Designing a nanobody against a nuclear transport factor 2 family protein

The target is a nuclear transport factor 2 family protein from Nocardioides.

Target sequence: MLDDPHQVVVRALDALAADLADGDVVAAAEHFVAWGSIWGDELREEALGSAEVAAYLTHVVRGPHTLRWDVEQSWACRRASQVWFVADADVVLRPRGTDGPSERRAARVSGVLVADGGRWRFELFAGFQAAVLPPLRLVGVSP

Starting nanobody, numbered sequentially along the chain: DVQLVESGGGLVQPGGSLRLSCAASESISGTNPMAWYRQGPGEQRELVAVIFPSGSLLYADSVKGRFTISRDNAKNMVYLLMSNLRPEDTAVYYCNRSIKQPWGQGTQVTVSS

In silico complex, binder last:
């Protein structure tokens, strides 16, 4: 039986968030296909292809908070080996290395997941909010 | 279950070069990204370089232009060629697929005059 598109989206977001919370940039980048992309919510905030995606994710894991998506509702459909989605979620921000309180911010994320190598991987992820990330120029990695 | 063994470290003078090797216990098909990490004295482990299945490379800014990561899938080897070494490159160097995998013993690189 084919997976429920909503569950595909939730599992993909949860798996990415778990690797990011562990600081595992290499594992986090594997959630994207080689030609995959991340698009932030500001102009010129994009990462295209494996190296730029990994650099972007390095920026995320070096930030002061872990993040995860609590999906409240999604509109997802399956087209062949792809799942297209829009999800309304809370971004849950938790300070790294301290017992500070979690912060929740509403966000809309969207993208395309593709079946690849026995798993679902992002071809496109849109809606990373720049306000929850440190400025990219402060990240110590580059292509 | 792939086991990775680092080698090729040693004592080298500033400006020198060294090539580290990472031997895998079984075939690496080129479908996995491979990475080098390092941990200097009193420091946290940091990512140094990644080679992706696509052939794309990622380097820490502190080593870009001086270090080159490469792989030889036929020999199950990953390499880190380090050039123009500096005292701040002194560290234990590790290769791994991800931080969730067991770490090997690493190989010590010491840059000192």
């Amino acid at each position: 039986m084919l997976d429920d598109p909503h569950q595909v989206v939730v599992r993909a977001l949860d798996a990415l968030a778990a690797d990011l919370a562990d600081g595992d940039v290499v594992a986090a980048a594997e959630h994207f296909v080689a030609w995959g992309s991340i698009w932030g919510d500001e102009l010129r905030e994009e990462a295209l292809g494996s190296a730029e995606v990994a650099a972007y994710l390095t920026h995320v894991v070096r930030g002061p908070h872990t993040l995860r998506w609590d999906v409240e509702q999604s509109w997802a459909c399956r087209r062949a080996s792809q799942v297209w989605f829009v999800a309304d979620a809370d971004v849950v921000l938790r300070p790294r290395g301290t017992d500070g309180p979690s912060e929740r911010r509403a966000a809309r994320v969207s993208g395309v997941l593709v079946a690849d190598g026995g798993r679902w991987r992002f071809e496109l992820f849109a809606g990373f909010q720049a306000a929850v990330l440190p400025p990219l120029r402060l990240v110590g990695v580059s292509p | 279950d792939v086991q990775l063994v680092e080698s090729g470290g040693g004592l080298v003078q500033p400006g020198g070069s060294l090539r580290l090797s990472c031997a895998a216990s079984e075939s690496i098909s080129g479908t996995n990204p491979m990475a080098w990490y390092r941990q200097g004295p009193g420091e946290q482990r940091e990512l140094v370089a990644v080679i992706f299945p696509s052939g794309s490379l990622l380097y820490a800014d502190s080593v870009k232009g001086r270090f080159t990561i490469s792989r030889d899938n036929a020999k199950n080897m990953v390499y880190l060629l380090m050039s123009n070494l500096r005292p701040e490159d002194t560290a234990v160097y590790y290769c791994n697929r991800s931080i969730k995998q067991p770490w090997g013993q690493g190989t010590q690189v010491t840059v000192s005059s």

Nothing here is measured in an experiment; the structures and the effects on binding are all computed predictions.

1. Q: What does G55D do in the binder's CDR2? A: It is predicted to diminish binding. Gly55 has no stable contact with the target, and the Asp55 variant cannot be placed reliably, so contacts offer no explanation. The starting design remains the parent, the best design so far, on which each step builds.

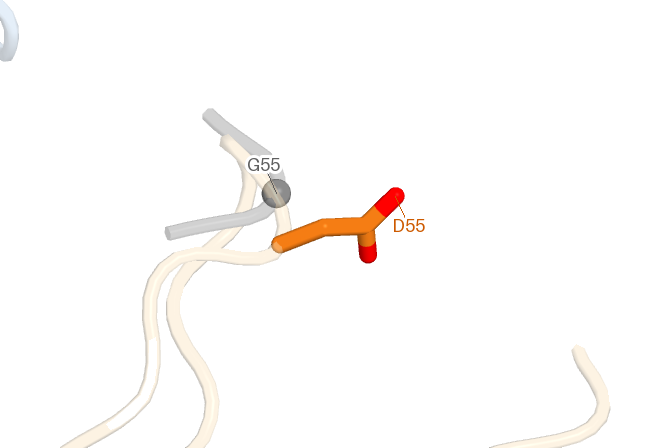
G55D, with no target residue near enough to draw; close-ups show the old side chain in gray, the new one in orange and target residues in blue. These views use one predicted model apiece and draw its polar contacts as dashes; a bond that most other predictions lack is treated as absent in the text.

2. Q: How does Y59L, also in CDR2, fare? A: This mutation is predicted to boost binding and is carried forward. Tyr59 makes a backbone-to-backbone hydrogen bond with target Ser142, whereas Leu59 has no lasting contact. Binder Ser98 also loses its hydrogen bond to target Asp24. These losses do not explain the gain.

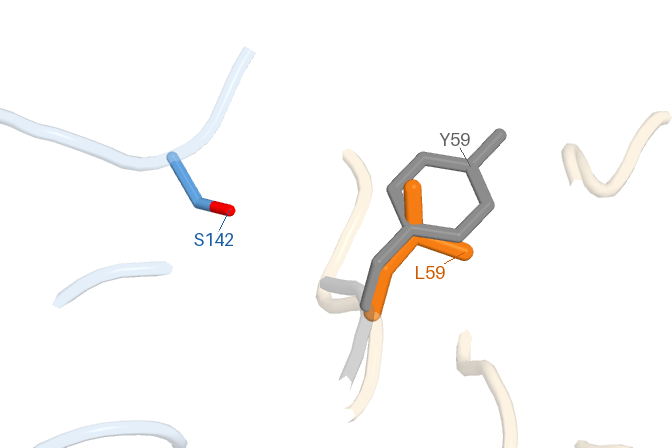
Y59L beside target Ser142.

3. Q: What happens with P33R in CDR1? A: Predicted binding diminishes sharply, and the parent stays. Pro33 rests against target Val26 and Glu30, while the Arg33 variant has no dependable pose. Although arginine could in principle pair with glutamate, this spot probably suits a compact, rigid residue better.

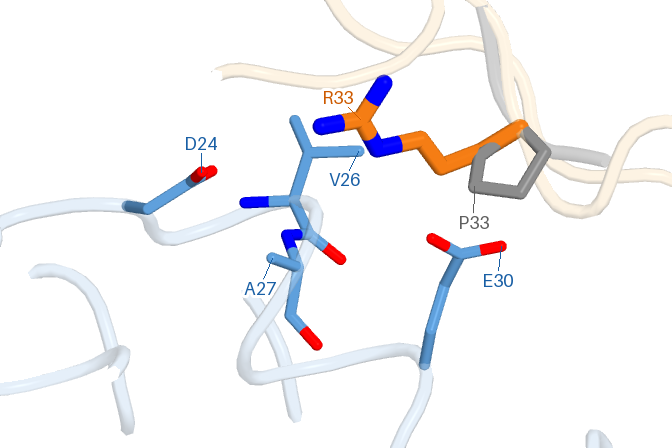
P33R laid onto the parent's pose, with target Asp24, Val26, Ala27 and Glu30.

4. Q: What comes of L57I+L58Y in CDR2? A: Together they are predicted to boost binding, giving a new parent. Ile57, like Leu57, only grazes target Ala51. Tyr58 keeps leucine's packing against target Ala54 and Ala55 and adds a hydrogen bond to target Thr58. Binder Phe52 meanwhile trades packing against target Ala51 for Ala29. Tyrosine's ring and hydroxyl plausibly suit a helix bearing alanines beside a threonine, but this step cannot credit either mutation alone.

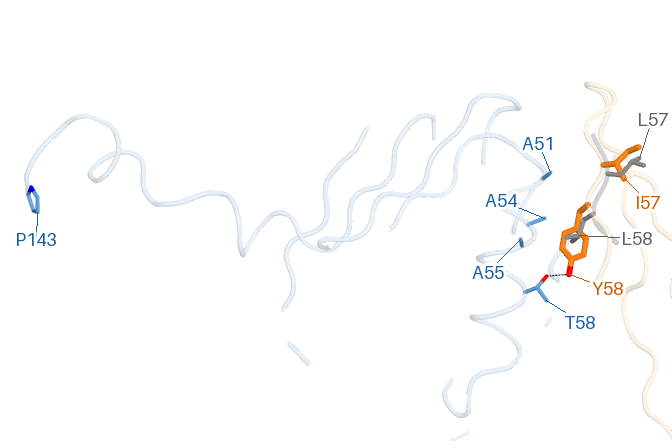
L57I+L58Y with target Ala51, Ala54, Ala55, Thr58 and Pro143.

5. Q: In CDR3, what is the effect of I99E? A: It is predicted to diminish binding greatly and is dropped. Both Ile99 and Glu99 lie against target Asp24 and form a backbone hydrogen bond to it. With contacts unchanged, the likely cost is putting a negative charge near target Asp22 and Asp24.

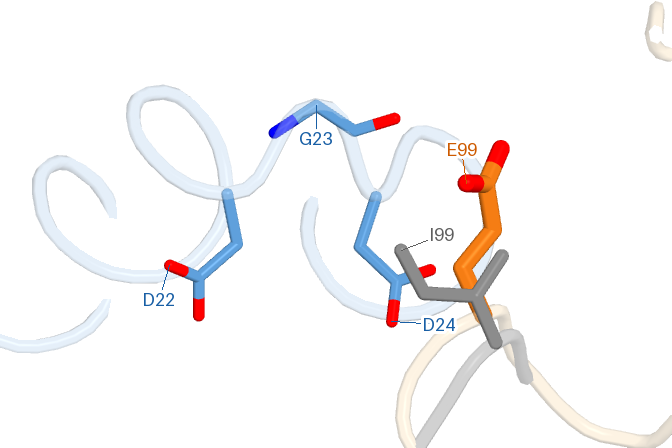
I99E with target Asp22, Gly23 and Asp24.

6. Q: What does V50I do in CDR2? A: The prediction is a boost in binding, and Ile50 joins the parent. Both side chains pack against target Val26. Isoleucine's extra carbon may fill the space beside this hydrophobic residue more completely.

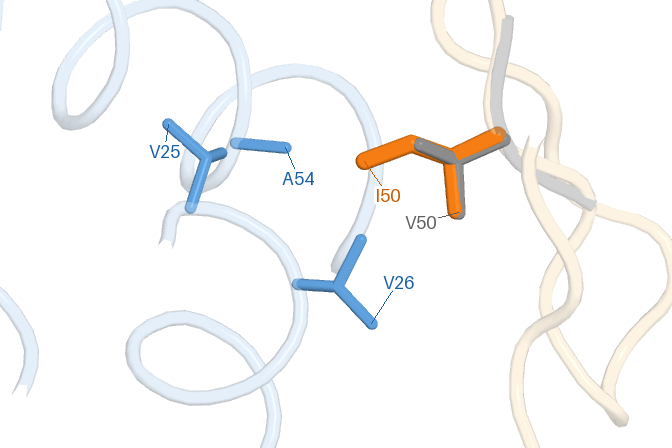
V50I with target Val25, Val26 and Ala54.

7. Q: What if L59Y restores the starting tyrosine? A: Binding is predicted to diminish steeply, so Leu59 stays. The leucine has no persistent target contact, yet with tyrosine the binder's placement becomes uncertain. This agrees with step 2, though the contacts again supply no reason.

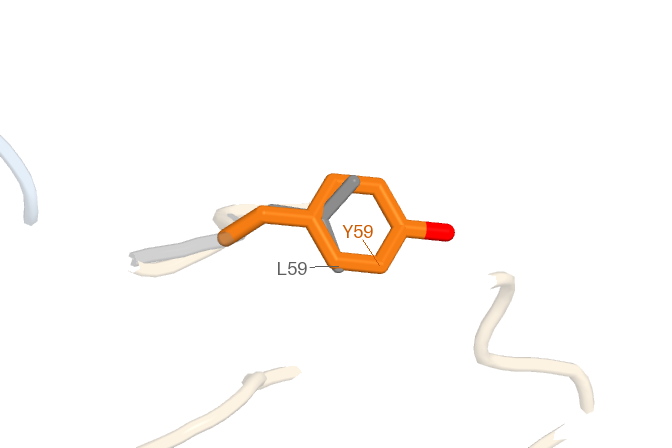
L59Y superimposed on the parent's pose, with no target residue in drawing range.

8. Q: How does the design respond to Q101H in CDR3? A: The mutation is predicted to boost binding and is kept. Neither Gln101 nor His101 holds a contact with the target. Elsewhere, binder Ser98 gains packing against target Ala27, and binder Lys100 loses its salt bridge to target Asp22. The benefit may therefore be indirect, through a shift in the loop.

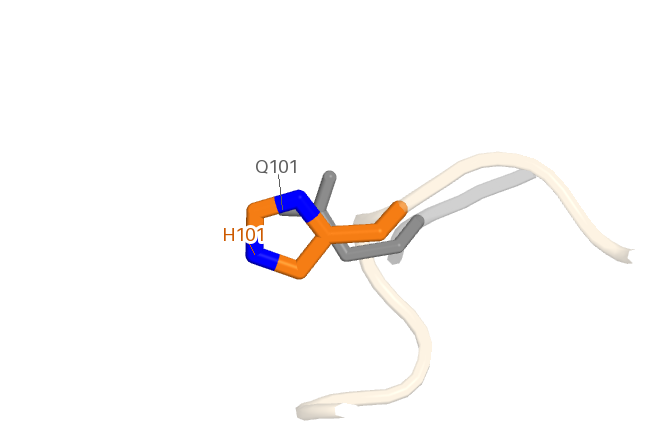
Q101H, with no target residue close enough to show.

9. Q: What about M34I+S54D, in CDR1 and CDR2? A: Predicted binding is essentially unchanged, and neither mutation is kept. Binder position 34 has no regular target contact with either residue, and Asp54 merely brushes target Ala34, as Ser54 does. Both positions seem peripheral, although opposing effects could cancel.

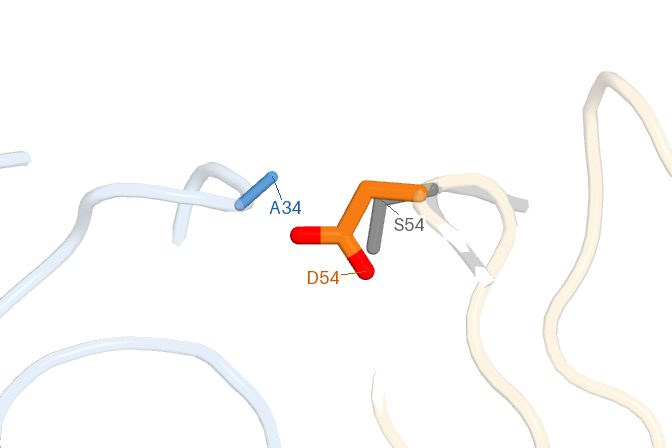
S54D beside target Ala34.

10. Q: What does L59Y do now that the parent carries His101? A: Once more it is predicted to diminish binding greatly, and it is discarded. Neither Leu59 nor Tyr59 engages the target consistently here. The preference for leucine might arise within the nanobody itself, but the contacts cannot show that.

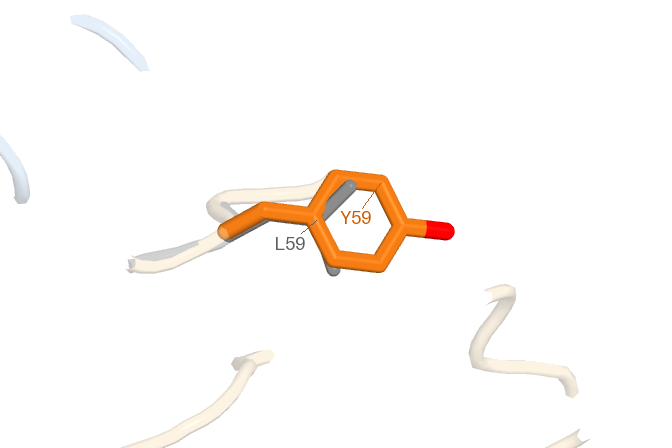
L59Y, with no target residue near enough to appear.

11. Q: Where does S56A in CDR2 lead? A: It leaves predicted binding about level, so the parent keeps Ser56. Serine and alanine both skim target Ser50 and Ala51, which suggests that the binder's hydroxyl here contributes little.

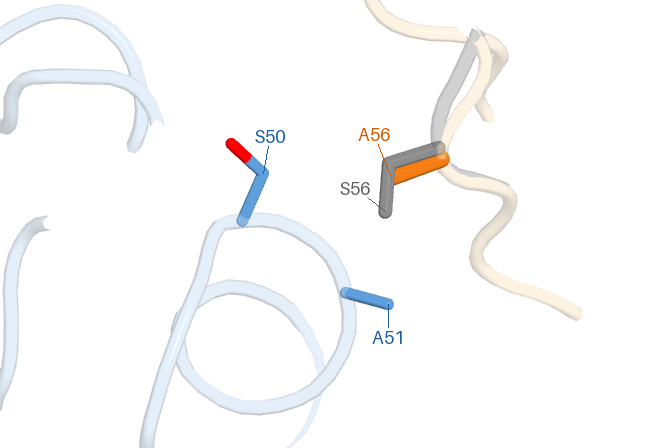
S56A with target Ser50 and Ala51.

12. Q: What follows when I50V brings valine back? A: A large drop in binding is predicted, and Ile50 is retained. Isoleucine sits against target Val26, whereas valine now hardly reaches it. Together with step 6, this suggests that the extra hydrophobic bulk matters.

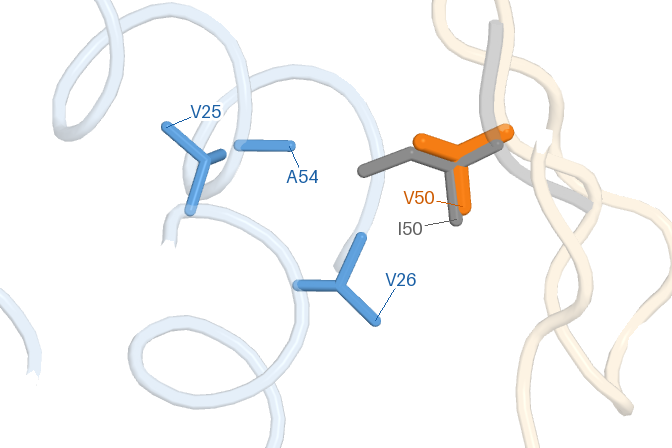
I50V with target Val25, Val26 and Ala54.

13. Q: How does I99W fare in CDR3? A: It is predicted to diminish binding severely, leaving the parent in place. Ile99 offers packing and a backbone hydrogen bond to target Asp24, while the tryptophan variant yields no trustworthy pose. Its large ring may not fit, so size as well as charge appears to matter here.

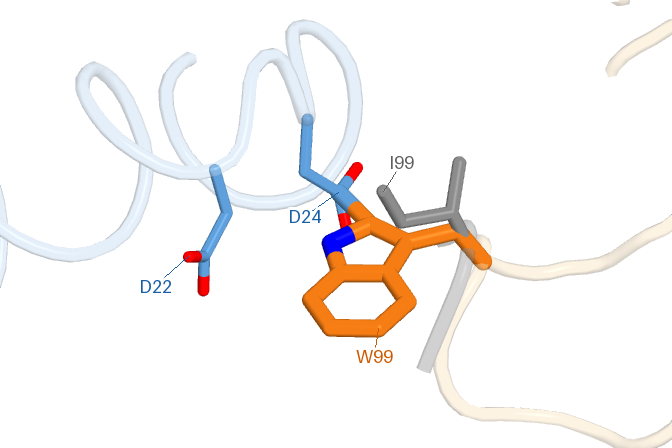
I99W with target Asp22 and Asp24.

14. Q: What does I57L do on its own? A: This reversal is predicted to diminish binding, so Ile57 remains. Either residue makes only glancing contact with target Ala51, which leaves the difference unexplained. The result does suggest that the gain in step 4 need not belong to Tyr58 alone.

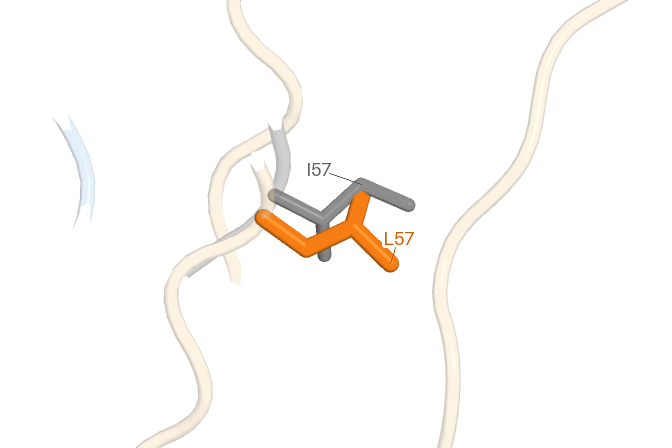
I57L, with no target residue within drawing distance.

15. Q: What is the result of F52G in CDR2? A: Modelled binding diminishes drastically, and the mutation is rejected. Phe52 lies across target Ala29, Ser50 and Ala54; with glycine, no reliable arrangement emerges. The ring probably supplies a broad surface over these small helical residues, which glycine cannot replace.

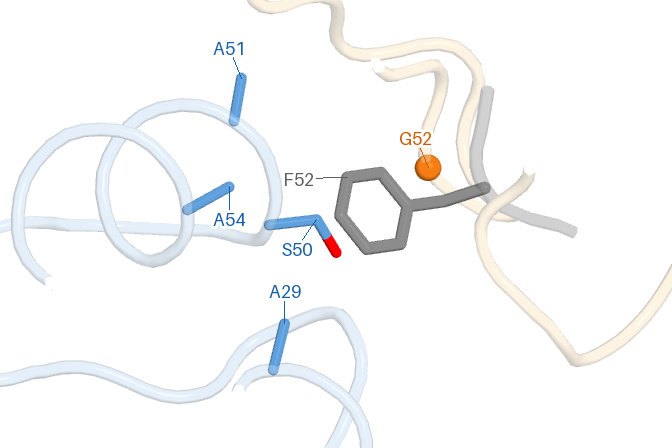
F52G with target Ala29, Ser50, Ala51 and Ala54.

16. Q: What happens when S56T+I99G changes CDR2 and CDR3 together? A: The pair is predicted to diminish binding and is not adopted. Thr56 packs against target Ala51, which Ser56 only grazes. Gly99 keeps the backbone hydrogen bond to target Asp24 but loses isoleucine's packing there. Binder Lys100 also loses its salt bridge to that aspartate, and binder Tyr58 its packing against target Thr58. A looser CDR3 is a plausible cause, but the two mutations are not tested separately.

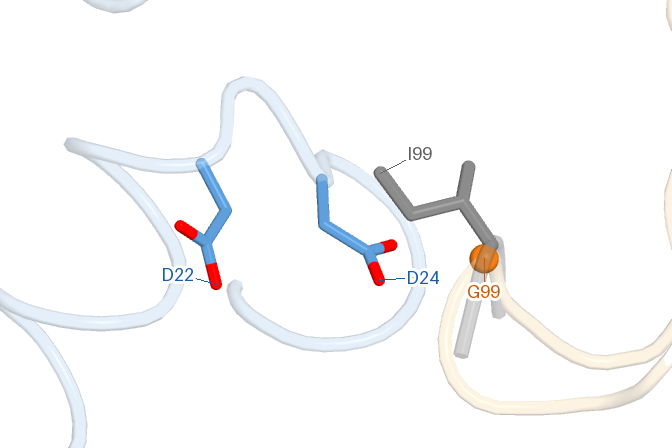
I99G with target Asp22 and Asp24.

17. Q: How does S56G compare with the parent? A: Binding is predicted to diminish, and Ser56 stays. Serine's light touch on target Ser50 and Ala51 disappears with glycine. Since alanine is tolerated, a small side chain may be enough to preserve that touch or restrain the loop.

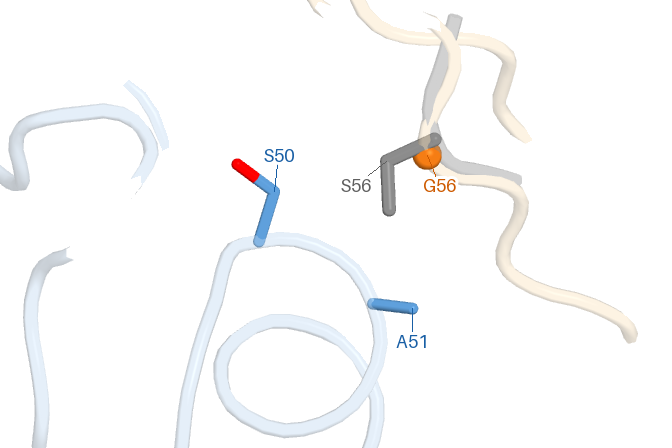
S56G with target Ser50 and Ala51.

18. Q: What does S98A do in CDR3? A: It is predicted to diminish binding strongly, so the parent stands. Ser98 nestles against target Val26 and Ala27, and the alanine variant cannot be positioned with confidence. Serine's hydrogen bond to target Asp24 disappears at step 2, so that bond is not an evident explanation; the hydroxyl may instead help shape the loop.

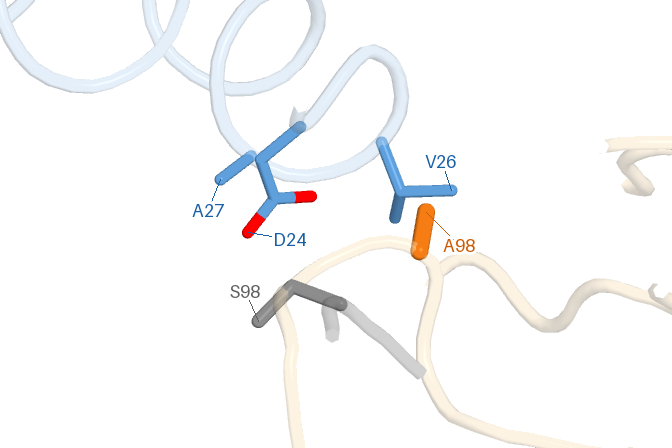
S98A overlaid on the parent's pose, with target Asp24, Val26 and Ala27.

The best design carries V50I+L57I+L58Y+Y59L+Q101H. These mutations together are predicted to boost binding greatly over the start, and the interface is modelled with confidence.

Final sequence: DVQLVESGGGLVQPGGSLRLSCAASESISGTNPMAWYRQGPGEQRELVAIIFPSGSIYLADSVKGRFTISRDNAKNMVYLLMSNLRPEDTAVYYCNRSIKHPWGQGTQVTVSS

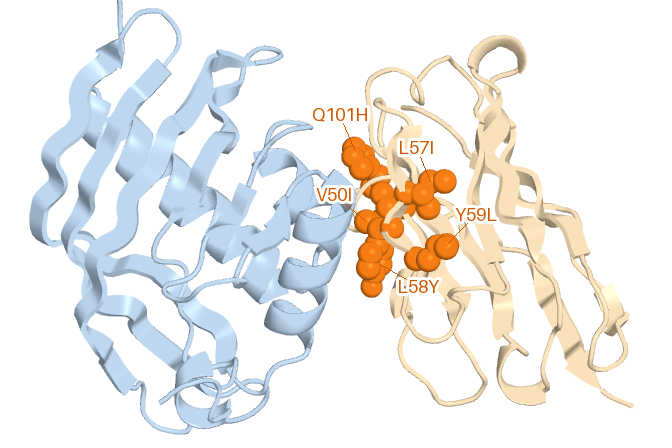
The whole final complex, with the target pale blue, the binder pale orange and the side chains that differ from the start as orange spheres.

What does this target want from a binder? The predictions favor close, largely hydrophobic packing over its helices. Binder Pro33 and Ile50 meet target Val26, with the proline also against Glu30, and the binder's framework Leu47 covers target Val25. Aromatic rings appear to suit the small helical residues: binder Phe52 spans target Ala29, Ser50 and Ala54, while binder Tyr58 covers target Ala54, Ala55 and Thr58 and hydrogen bonds to the threonine.

At the target's acidic patch, the favored design has a positive Lys100, which forms salt bridges with target Asp19 and Asp24, and a medium-sized, uncharged Ile99, which adds packing and a backbone hydrogen bond to the latter. Next to them, binder Ser98 fits against target Val26 and Ala27. The predictions also favor binder Ile57, Leu59 and His101, despite little or no direct contact, and accept serine or alanine at position 56.

In the binder, they argue against arginine at 33, valine at 50, glycine at 52 or 56, aspartate at 55, leucine at 57, tyrosine at 59, alanine at 98, and glutamate or tryptophan at 99.